# Reading a helical binder's interface on a bacterial monooxygenase

Target, an antibiotic biosynthesis monooxygenase from the Terrabacteria group: MALGRPARATHDGSRRTDTIADKGRNTVYHIAVSFDVPADRRDEFIAAALEDGRNSAADEPGTLRFELIADADNPNRFYLNEAYADEAAFDVHAKGPHFARFFEIIESFAEGPTWLVKGTRIEDPRA

Binder, a 64-residue minibinder, as it stood at the start: NPPTPAEQEENTELIMELFAAVAAGDEARIEELVRRYEVTRRMYRRLQENPGMLQYILDIYGKN

Folding the sequences together gives this model.
């Protein structure tokens, strides 16, 4: 169940300043990592990752998407799929309390993270 | 007995300090943190045992 979260508003009224011509402000930074967890600690990992995503979305304006994905074949493999307004926004998340809290919880049992993706989303100018 | 919200917040702050100290190579600060606090001692040992986790922390914290 998705929690009702109020939309973040900009008071300058300009929500469309992100045209293609404004290159530095539309370079969404994308992160994906994998973890392997013991079967008997899967619920703990899931709860910790979802908490990180919820709190980061609520507290960090530049955290745009934070998704937990279970691997289709390996029930002990999970992915975090994340998007940030830019690389600096990822730095804010990574140096923040929700990131630290997540690792505090999972350090005793999870293997990883393993980098899968880090990069800048390529926008389709013809869309 | 699970930690209170205040104790959780303190542990979180200590982990943030540990990650920063590890990324900076600040051995004296690392030693102080792991000597005084169980949460940082456990995390530091885990970073030493998990090269992937250590490298991930170094990659993102060391960009300053």

## The site

The binder sat on a patch of the target that combined a greasy groove with a charged rim. Target residues Phe90, Ala94, Phe99, Phe103 and Trp115 lined the groove, with Pro97 and Pro113 nearby. Around them lay charge: Lys95 and Arg101 on one side, Glu104, Glu107 and Glu111 on the other.

Three binder helices covered this patch. Helix 1 placed Ile15, Met16 and Phe19 against the target's Ala100, Pro97 and phenylalanines. Helix 3 brought Met43 to Phe103, while Arg42 and Arg46 paired with target glutamates. Helix 4 laid Met53, Tyr56, Ile57 and Ile60 along the groove.

Each mutant below was compared with the incumbent, the best design so far. Both the structures and the direction of every change in binding were computed, and no measurement has confirmed them.

## The C-terminal tail and helix 3

The first mutant carried Asn64Gln, at the binder's tail. The edit is predicted to be tolerated, with binding about the same, and the incumbent stayed. Asn64 had made only slight contact with the target's Asp91 and Lys95, and Gln64 made none that lasted. A polar side chain swapped for a slightly longer one at a loose edge probably had little to gain or lose.

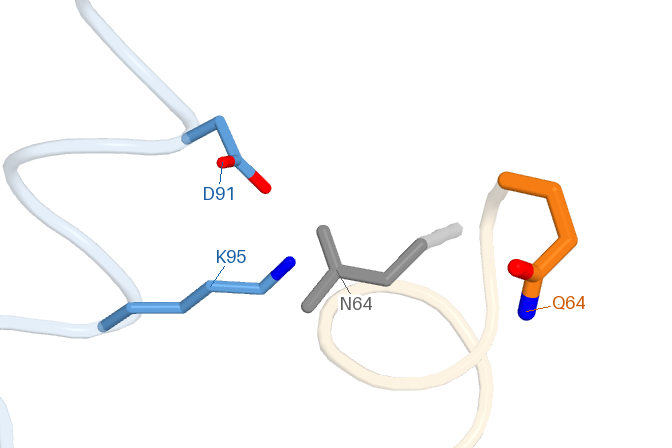
Close-up of Asn64Gln near the target's Asp91 and Lys95, with the old side chain in gray, the new one in orange and the target in blue. Dashes in these pictures mark polar contacts in a single prediction; the discussion ignores those that don't recur across predictions.

Met43Gln/Arg46Lys changed two neighbors on helix 3. Together they are predicted to be severely damaging, so the incumbent was kept. Met43 had packed against the target's Phe103 and Glu107. Arg46 had hydrogen-bonded to the backbone of Glu107 and Ala110 and formed a salt bridge with Glu111. The mutant's modelled complex was too uncertain to read new contacts from. Gln43 is more polar than methionine, which may suit Phe103 poorly, but the pair cannot be split into separate effects.

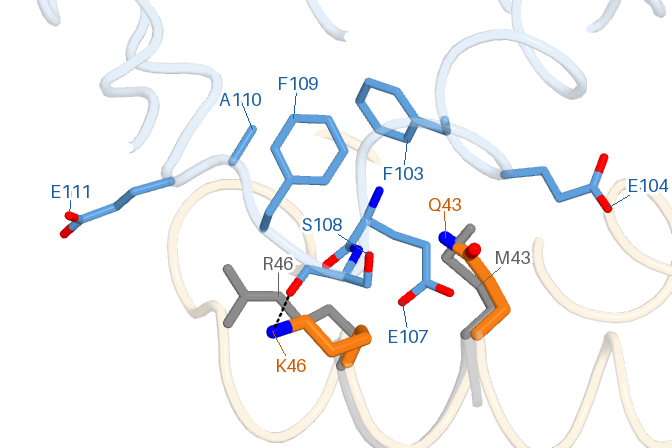
Close-up of Met43Gln/Arg46Lys beside the target's Phe103, Glu104, Glu107, Ala110 and Glu111.

Asn64Asp returned to the tail, this time adding a negative charge. Predicted binding was again about the same, and the incumbent remained in place. Asp64 formed no steady contact with the target. With Asp91 and Lys95 both close by, any repulsion and attraction may have roughly offset each other.

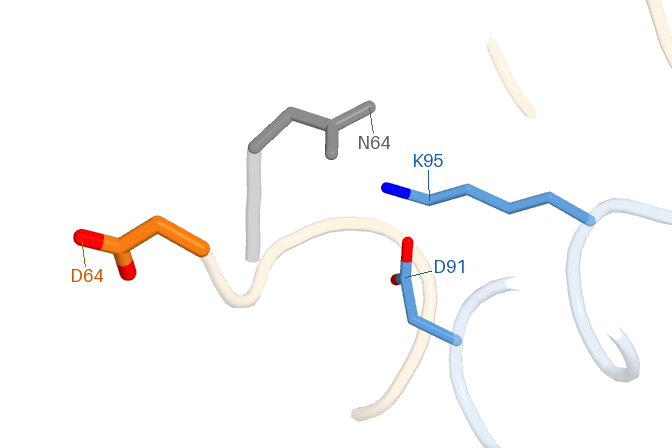
Close-up of Asn64Asp near the target's Asp91 and Lys95.

Met43Lys tested position 43 alone. Predicted binding was far weaker, and the edit was dropped. Lys43 did gain salt bridges with the target's Glu104 and Glu107, but it gave up Met43's contact with Phe103. On helix 1, Ile15 lost its contact with Ala100, Met16 with Pro97 and Phe19 with Phe99. The new charge pairs apparently did not repay the loss of greasy contact.

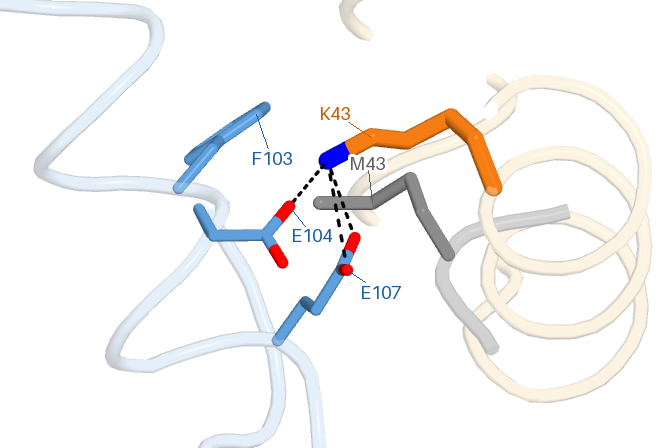
Close-up of Met43Lys beside the target's Phe103, Glu104 and Glu107.

Arg46Asn/Asp59Ser shortened one side chain on helix 3 and another on helix 4. The mutant is predicted to bind more weakly than the incumbent, which stayed. Asn46 still touched the target's Glu107 and hydrogen-bonded to it, but the backbone hydrogen bonds and the salt bridge with Glu111 were gone. Ser59 lost Asp59's hydrogen bond to Trp115. Asparagine has no positive charge to offer Glu111, a likely part of the cost, though the share due to Ser59 is unknown.

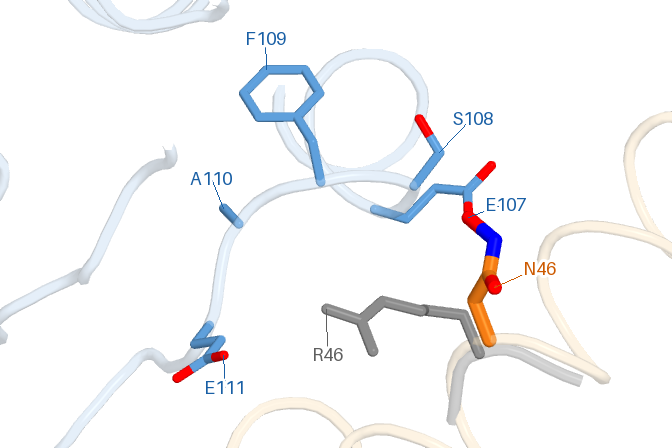
Close-up of Arg46Asn beside the target's Glu107, Ser108, Phe109, Ala110 and Glu111.

## The rim of helix 1 and the aromatic groove

Thr12Val/Asn50Glu paired an edit on helix 1 with one in the loop before helix 4. Predicted binding was weaker, and neither edit was carried forward. Val12 kept the contact with the target's Pro97 and added one with Arg101. Glu50 kept the hydrogen bond to the backbone of Gly112 but now also sat against Glu111, while the binder's Arg46 lost its salt bridge with that same residue. Placing one negative charge beside another may have hurt, although Val12 could have contributed.

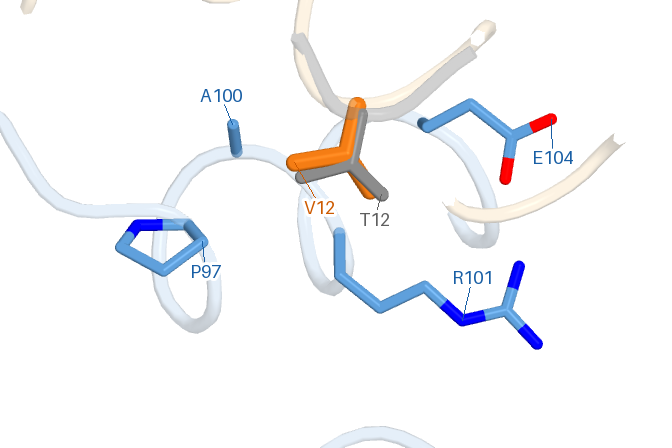
Close-up of Thr12Val near the target's Pro97, Ala100, Arg101 and Glu104.

Phe19Ser/Tyr56Leu removed two aromatic rings, one from helix 1 and one from helix 4. The mutant is predicted to be badly damaged, and the incumbent held its place. Phe19 had packed on the target's Phe99 and Phe103. Tyr56 had reached those two as well, along with Val33, Pro113 and Trp115. No dependable arrangement emerged for the mutant, so its own contacts are unknown. Loss of aromatic surface from a groove lined with aromatics is a reasonable explanation, but the two edits cannot be ranked.

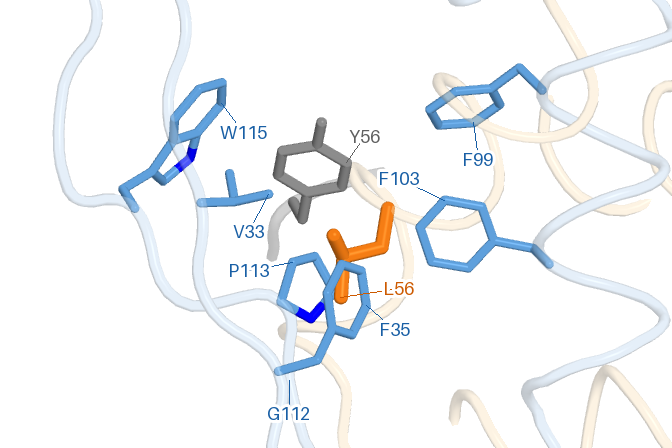
Close-up of Tyr56Leu, laid onto the earlier design's pose, near the target's Val33, Phe99, Phe103, Pro113 and Trp115.

Arg46Gln/Asp59Ser revisited helices 3 and 4 with a longer side chain at position 46. Predicted binding was weaker once more, and the incumbent was retained. Gln46 touched the target's Glu107 but lost the backbone hydrogen bonds and the salt bridge with Glu111. This time Ser59 kept a hydrogen bond to Trp115, and the binder's Lys63 gained a salt bridge with Asp91. The missing charge at position 46 is again a plausible cause, but Asp59Ser was present in both of these mutants and cannot be cleared.

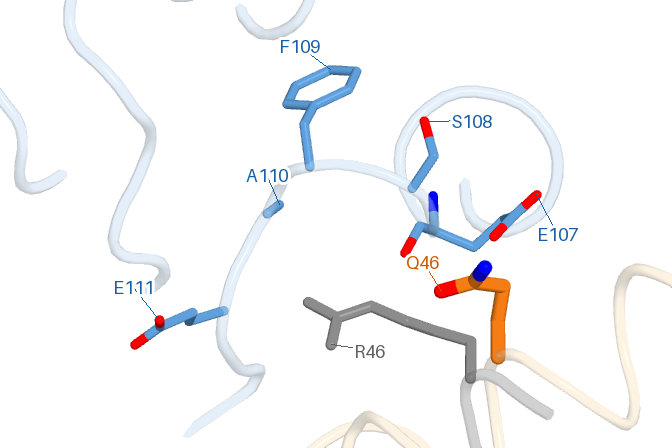
Close-up of Arg46Gln beside the target's Glu107, Ser108, Phe109, Ala110 and Glu111.

## The start of helix 4 and the outer face of helix 1

Gly52Ser/Asn64Gln joined an edit at the start of helix 4 to the tail edit already seen alone. The pair is predicted to be advantageous, and this mutant became the incumbent. Gly52 had only brushed the target's Pro113. Ser52 packed on Gly112 and hydrogen-bonded to the backbone of Pro113. Because Asn64Gln alone had made no clear difference, the small polar side chain at position 52 is the likelier source of the gain.

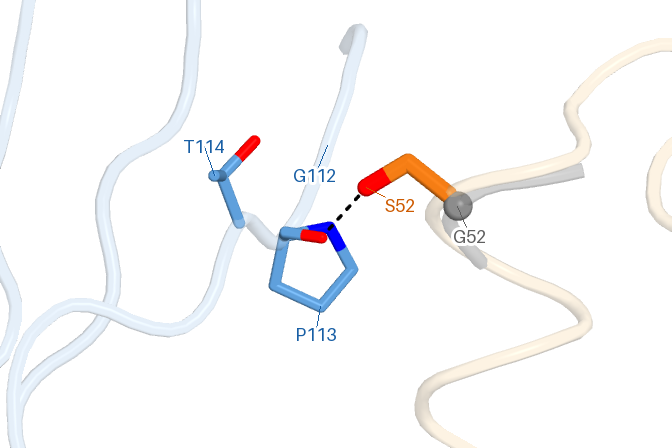
Close-up of Gly52Ser near the target's Gly112, Pro113 and Thr114.

Thr12Tyr put a large aromatic side chain on helix 1. It is predicted to weaken binding, and the new incumbent was left unchanged. On paper the contacts improved: Tyr12 kept Pro97 and added both packing and a hydrogen bond to the target's Arg101. The contacts therefore do not explain the result. The bulk of the ring may carry a cost that they do not show.

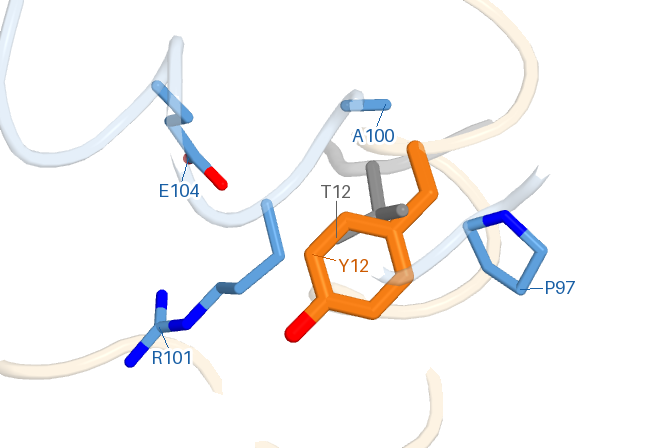
Close-up of Thr12Tyr near the target's Pro97, Ala100, Arg101 and Glu104.

Glu9Arg/Thr12Glu changed two helix 1 positions and reversed the charge at the first. Predicted binding was stronger, so both edits were carried forward in a new incumbent. Position 9 had no steady contact with the target before or after. Glu12 kept Thr12's contact with Pro97 and added one with Arg101, where opposite charges should be compatible. Which edit helped, or whether both did, was not settled here.

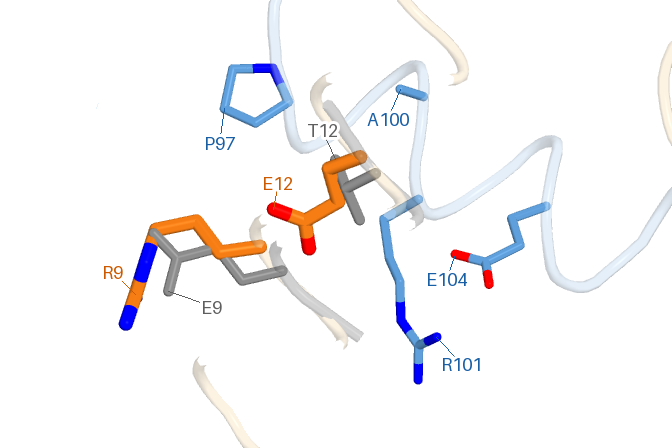
Close-up of Glu9Arg/Thr12Glu near the target's Pro97, Ala100, Arg101 and Glu104.

Glu12Ala then trimmed that new side chain while leaving Arg9 in place. The edit is predicted to be tolerated, with no clear change, and Glu12 stayed in the incumbent. Ala12 still packed on the target's Pro97 but no longer met Arg101. The contact between Glu12 and Arg101 thus seems to be worth little by itself, and the negative charge cannot be given credit for the earlier gain.

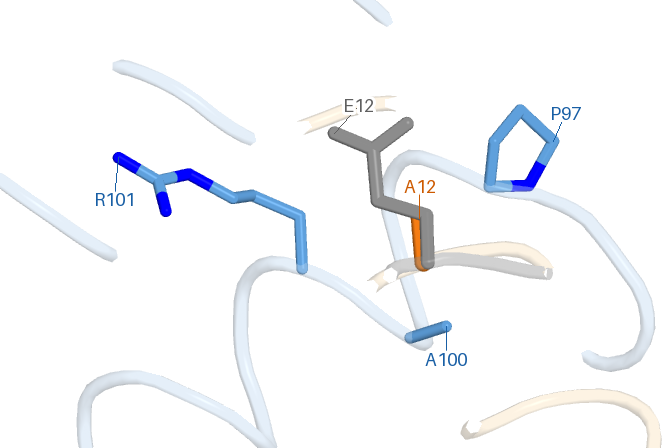
Close-up of Glu12Ala near the target's Pro97, Ala100 and Arg101.

Glu12Tyr tried the aromatic ring again, now with Arg9 nearby. Predicted binding was weaker, and the incumbent kept its glutamate. Tyr12 touched the same target residues, Pro97 and Arg101, as Glu12 had, but the binder's Gln8 lost its packing on Arg101. The larger ring may have crowded Gln8 out.

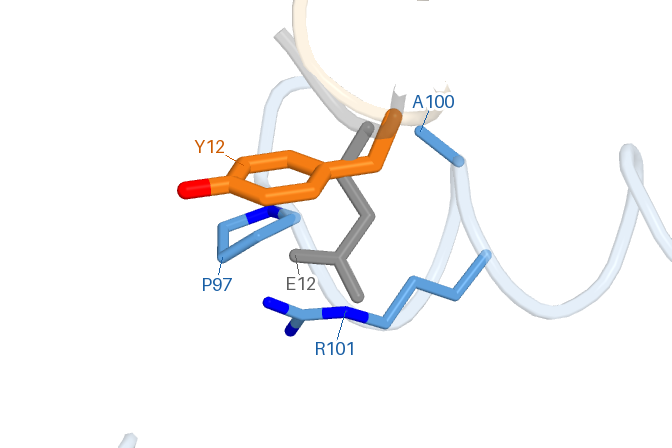
Close-up of Glu12Tyr near the target's Pro97, Ala100 and Arg101.

## The greasy face of helices 1 and 4

Met16Trp/Met43Ser replaced two methionines, one on helix 1 and one on helix 3. The pair is predicted to be highly damaging, and the incumbent survived. Met16 had packed on the target's Gly96, Pro97 and Ala100; Trp16 instead packed on Lys95 and hydrogen-bonded to its backbone. Ser43 exchanged Met43's packing on Phe103 and Glu107 for a hydrogen bond to Glu107. Elsewhere, Asn11 lost its hydrogen bond to Glu104, and Ile60 its contact with Trp115. One side chain was probably too bulky and the other too small and polar, but their effects remain entangled.

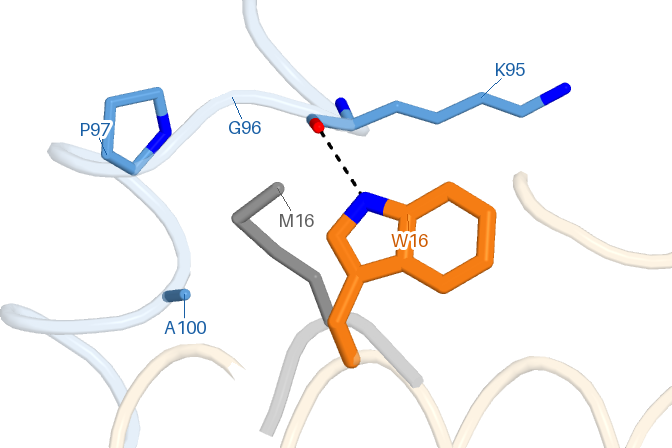
Close-up of Met16Trp near the target's Lys95, Gly96, Pro97 and Ala100.

Ile60Val took a single carbon off a side chain on helix 4. It is predicted to be advantageous, and Val60 entered the incumbent. Both side chains packed on the same target residues: Phe90, Ala94, Phe99 and Trp115. The listed contacts do not account for the gain. A slightly smaller greasy side chain may simply fit more comfortably there.

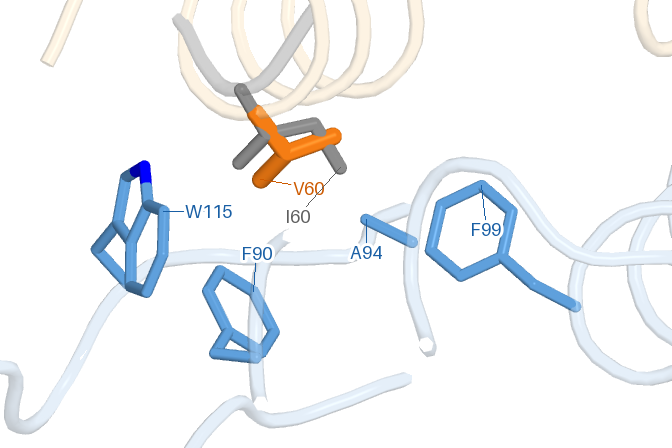
Close-up of Ile60Val among the target's Phe90, Ala94, Phe99 and Trp115.

Ile15Arg/Tyr61Asp put charges at two contact positions, on helix 1 and helix 4. Predicted binding was far weaker, and the incumbent was not replaced. Ile15 had packed on the target's Ala100 and Glu104. Tyr61 had packed on Ala94 and Lys95 and hydrogen-bonded to the backbone of Ala94. The mutant's placement could not be modelled reliably, so any new contacts are unknown. Trading greasy and aromatic surface for charge is a plausible cause, with no way to divide the blame.

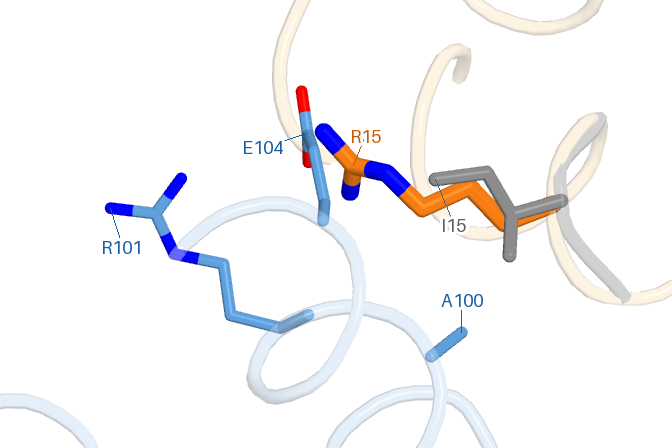
Close-up of Ile15Arg, laid onto the earlier design's pose, near the target's Ala100, Arg101 and Glu104.

Glu12Asn/Phe19Tyr made two edits on helix 1. The mutant is predicted to bind far more weakly, and the incumbent stood. Asn12 still packed on the target's Pro97 and Arg101. Tyr19 kept Phe103 but lost Phe99, while Asn11 lost its hydrogen bond to Glu104 and Arg46 its hydrogen bonds to the backbone of Glu107 and Ala110. The added hydroxyl may suit the greasy groove poorly. Since Glu12Ala was tolerated, Phe19Tyr is the likelier culprit, though it was not tested alone.

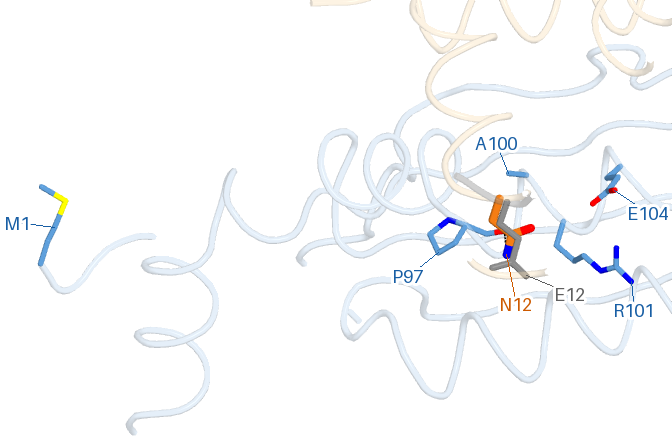
Close-up of Glu12Asn near the target's Met1, Pro97, Ala100, Arg101 and Glu104.

## The best design

The best design combined Glu9Arg, Thr12Glu, Gly52Ser, Ile60Val and Asn64Gln, and its predicted binding was far stronger than that of the start: NPPTPAEQRENEELIMELFAAVAAGDEARIEELVRRYEVTRRMYRRLQENPSMLQYILDVYGKQ

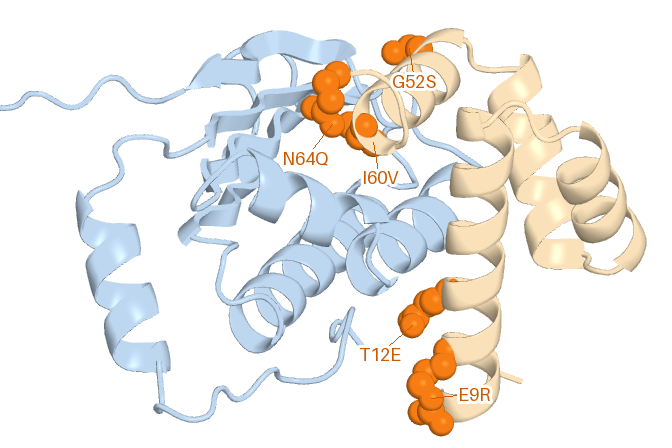
The whole final complex, with the target in pale blue, the binder in pale orange and the side chains that differ from the start shown as orange spheres.

## What this target wants from a binder

The predictions favor a greasy, well-fitted core. Position 43 gives the clearest lesson: methionine suits the spot beside the target's Phe103, and lysine alone was strongly damaging despite its new salt bridges. Glutamine and serine also fared badly there, each alongside another edit. Phenylalanine at 19 and tyrosine at 56 look important against Phe99 and Phe103, as do Ile15, Met16 and Tyr61 at their own contacts, but all of these were tested only in pairs. At position 60, valine is favored over isoleucine.

Around the core, the target's acidic rim appears to want arginine at 46. Lysine, asparagine and glutamine all accompanied weaker predicted binding, though never as single edits. Adding a negative charge at position 50, near Glu111, looks unwise, with the same caution. A small polar serine at 52 is probably helpful beside Pro113.

At the edge, position 12 accepts glutamate or alanine but not tyrosine, which was unfavorable both times. Position 64 is permissive. Overall, the predictions favor keeping the groove greasy and aromatic, matching charge at the rim, and avoiding bulk at position 12 even when it seems to add contacts.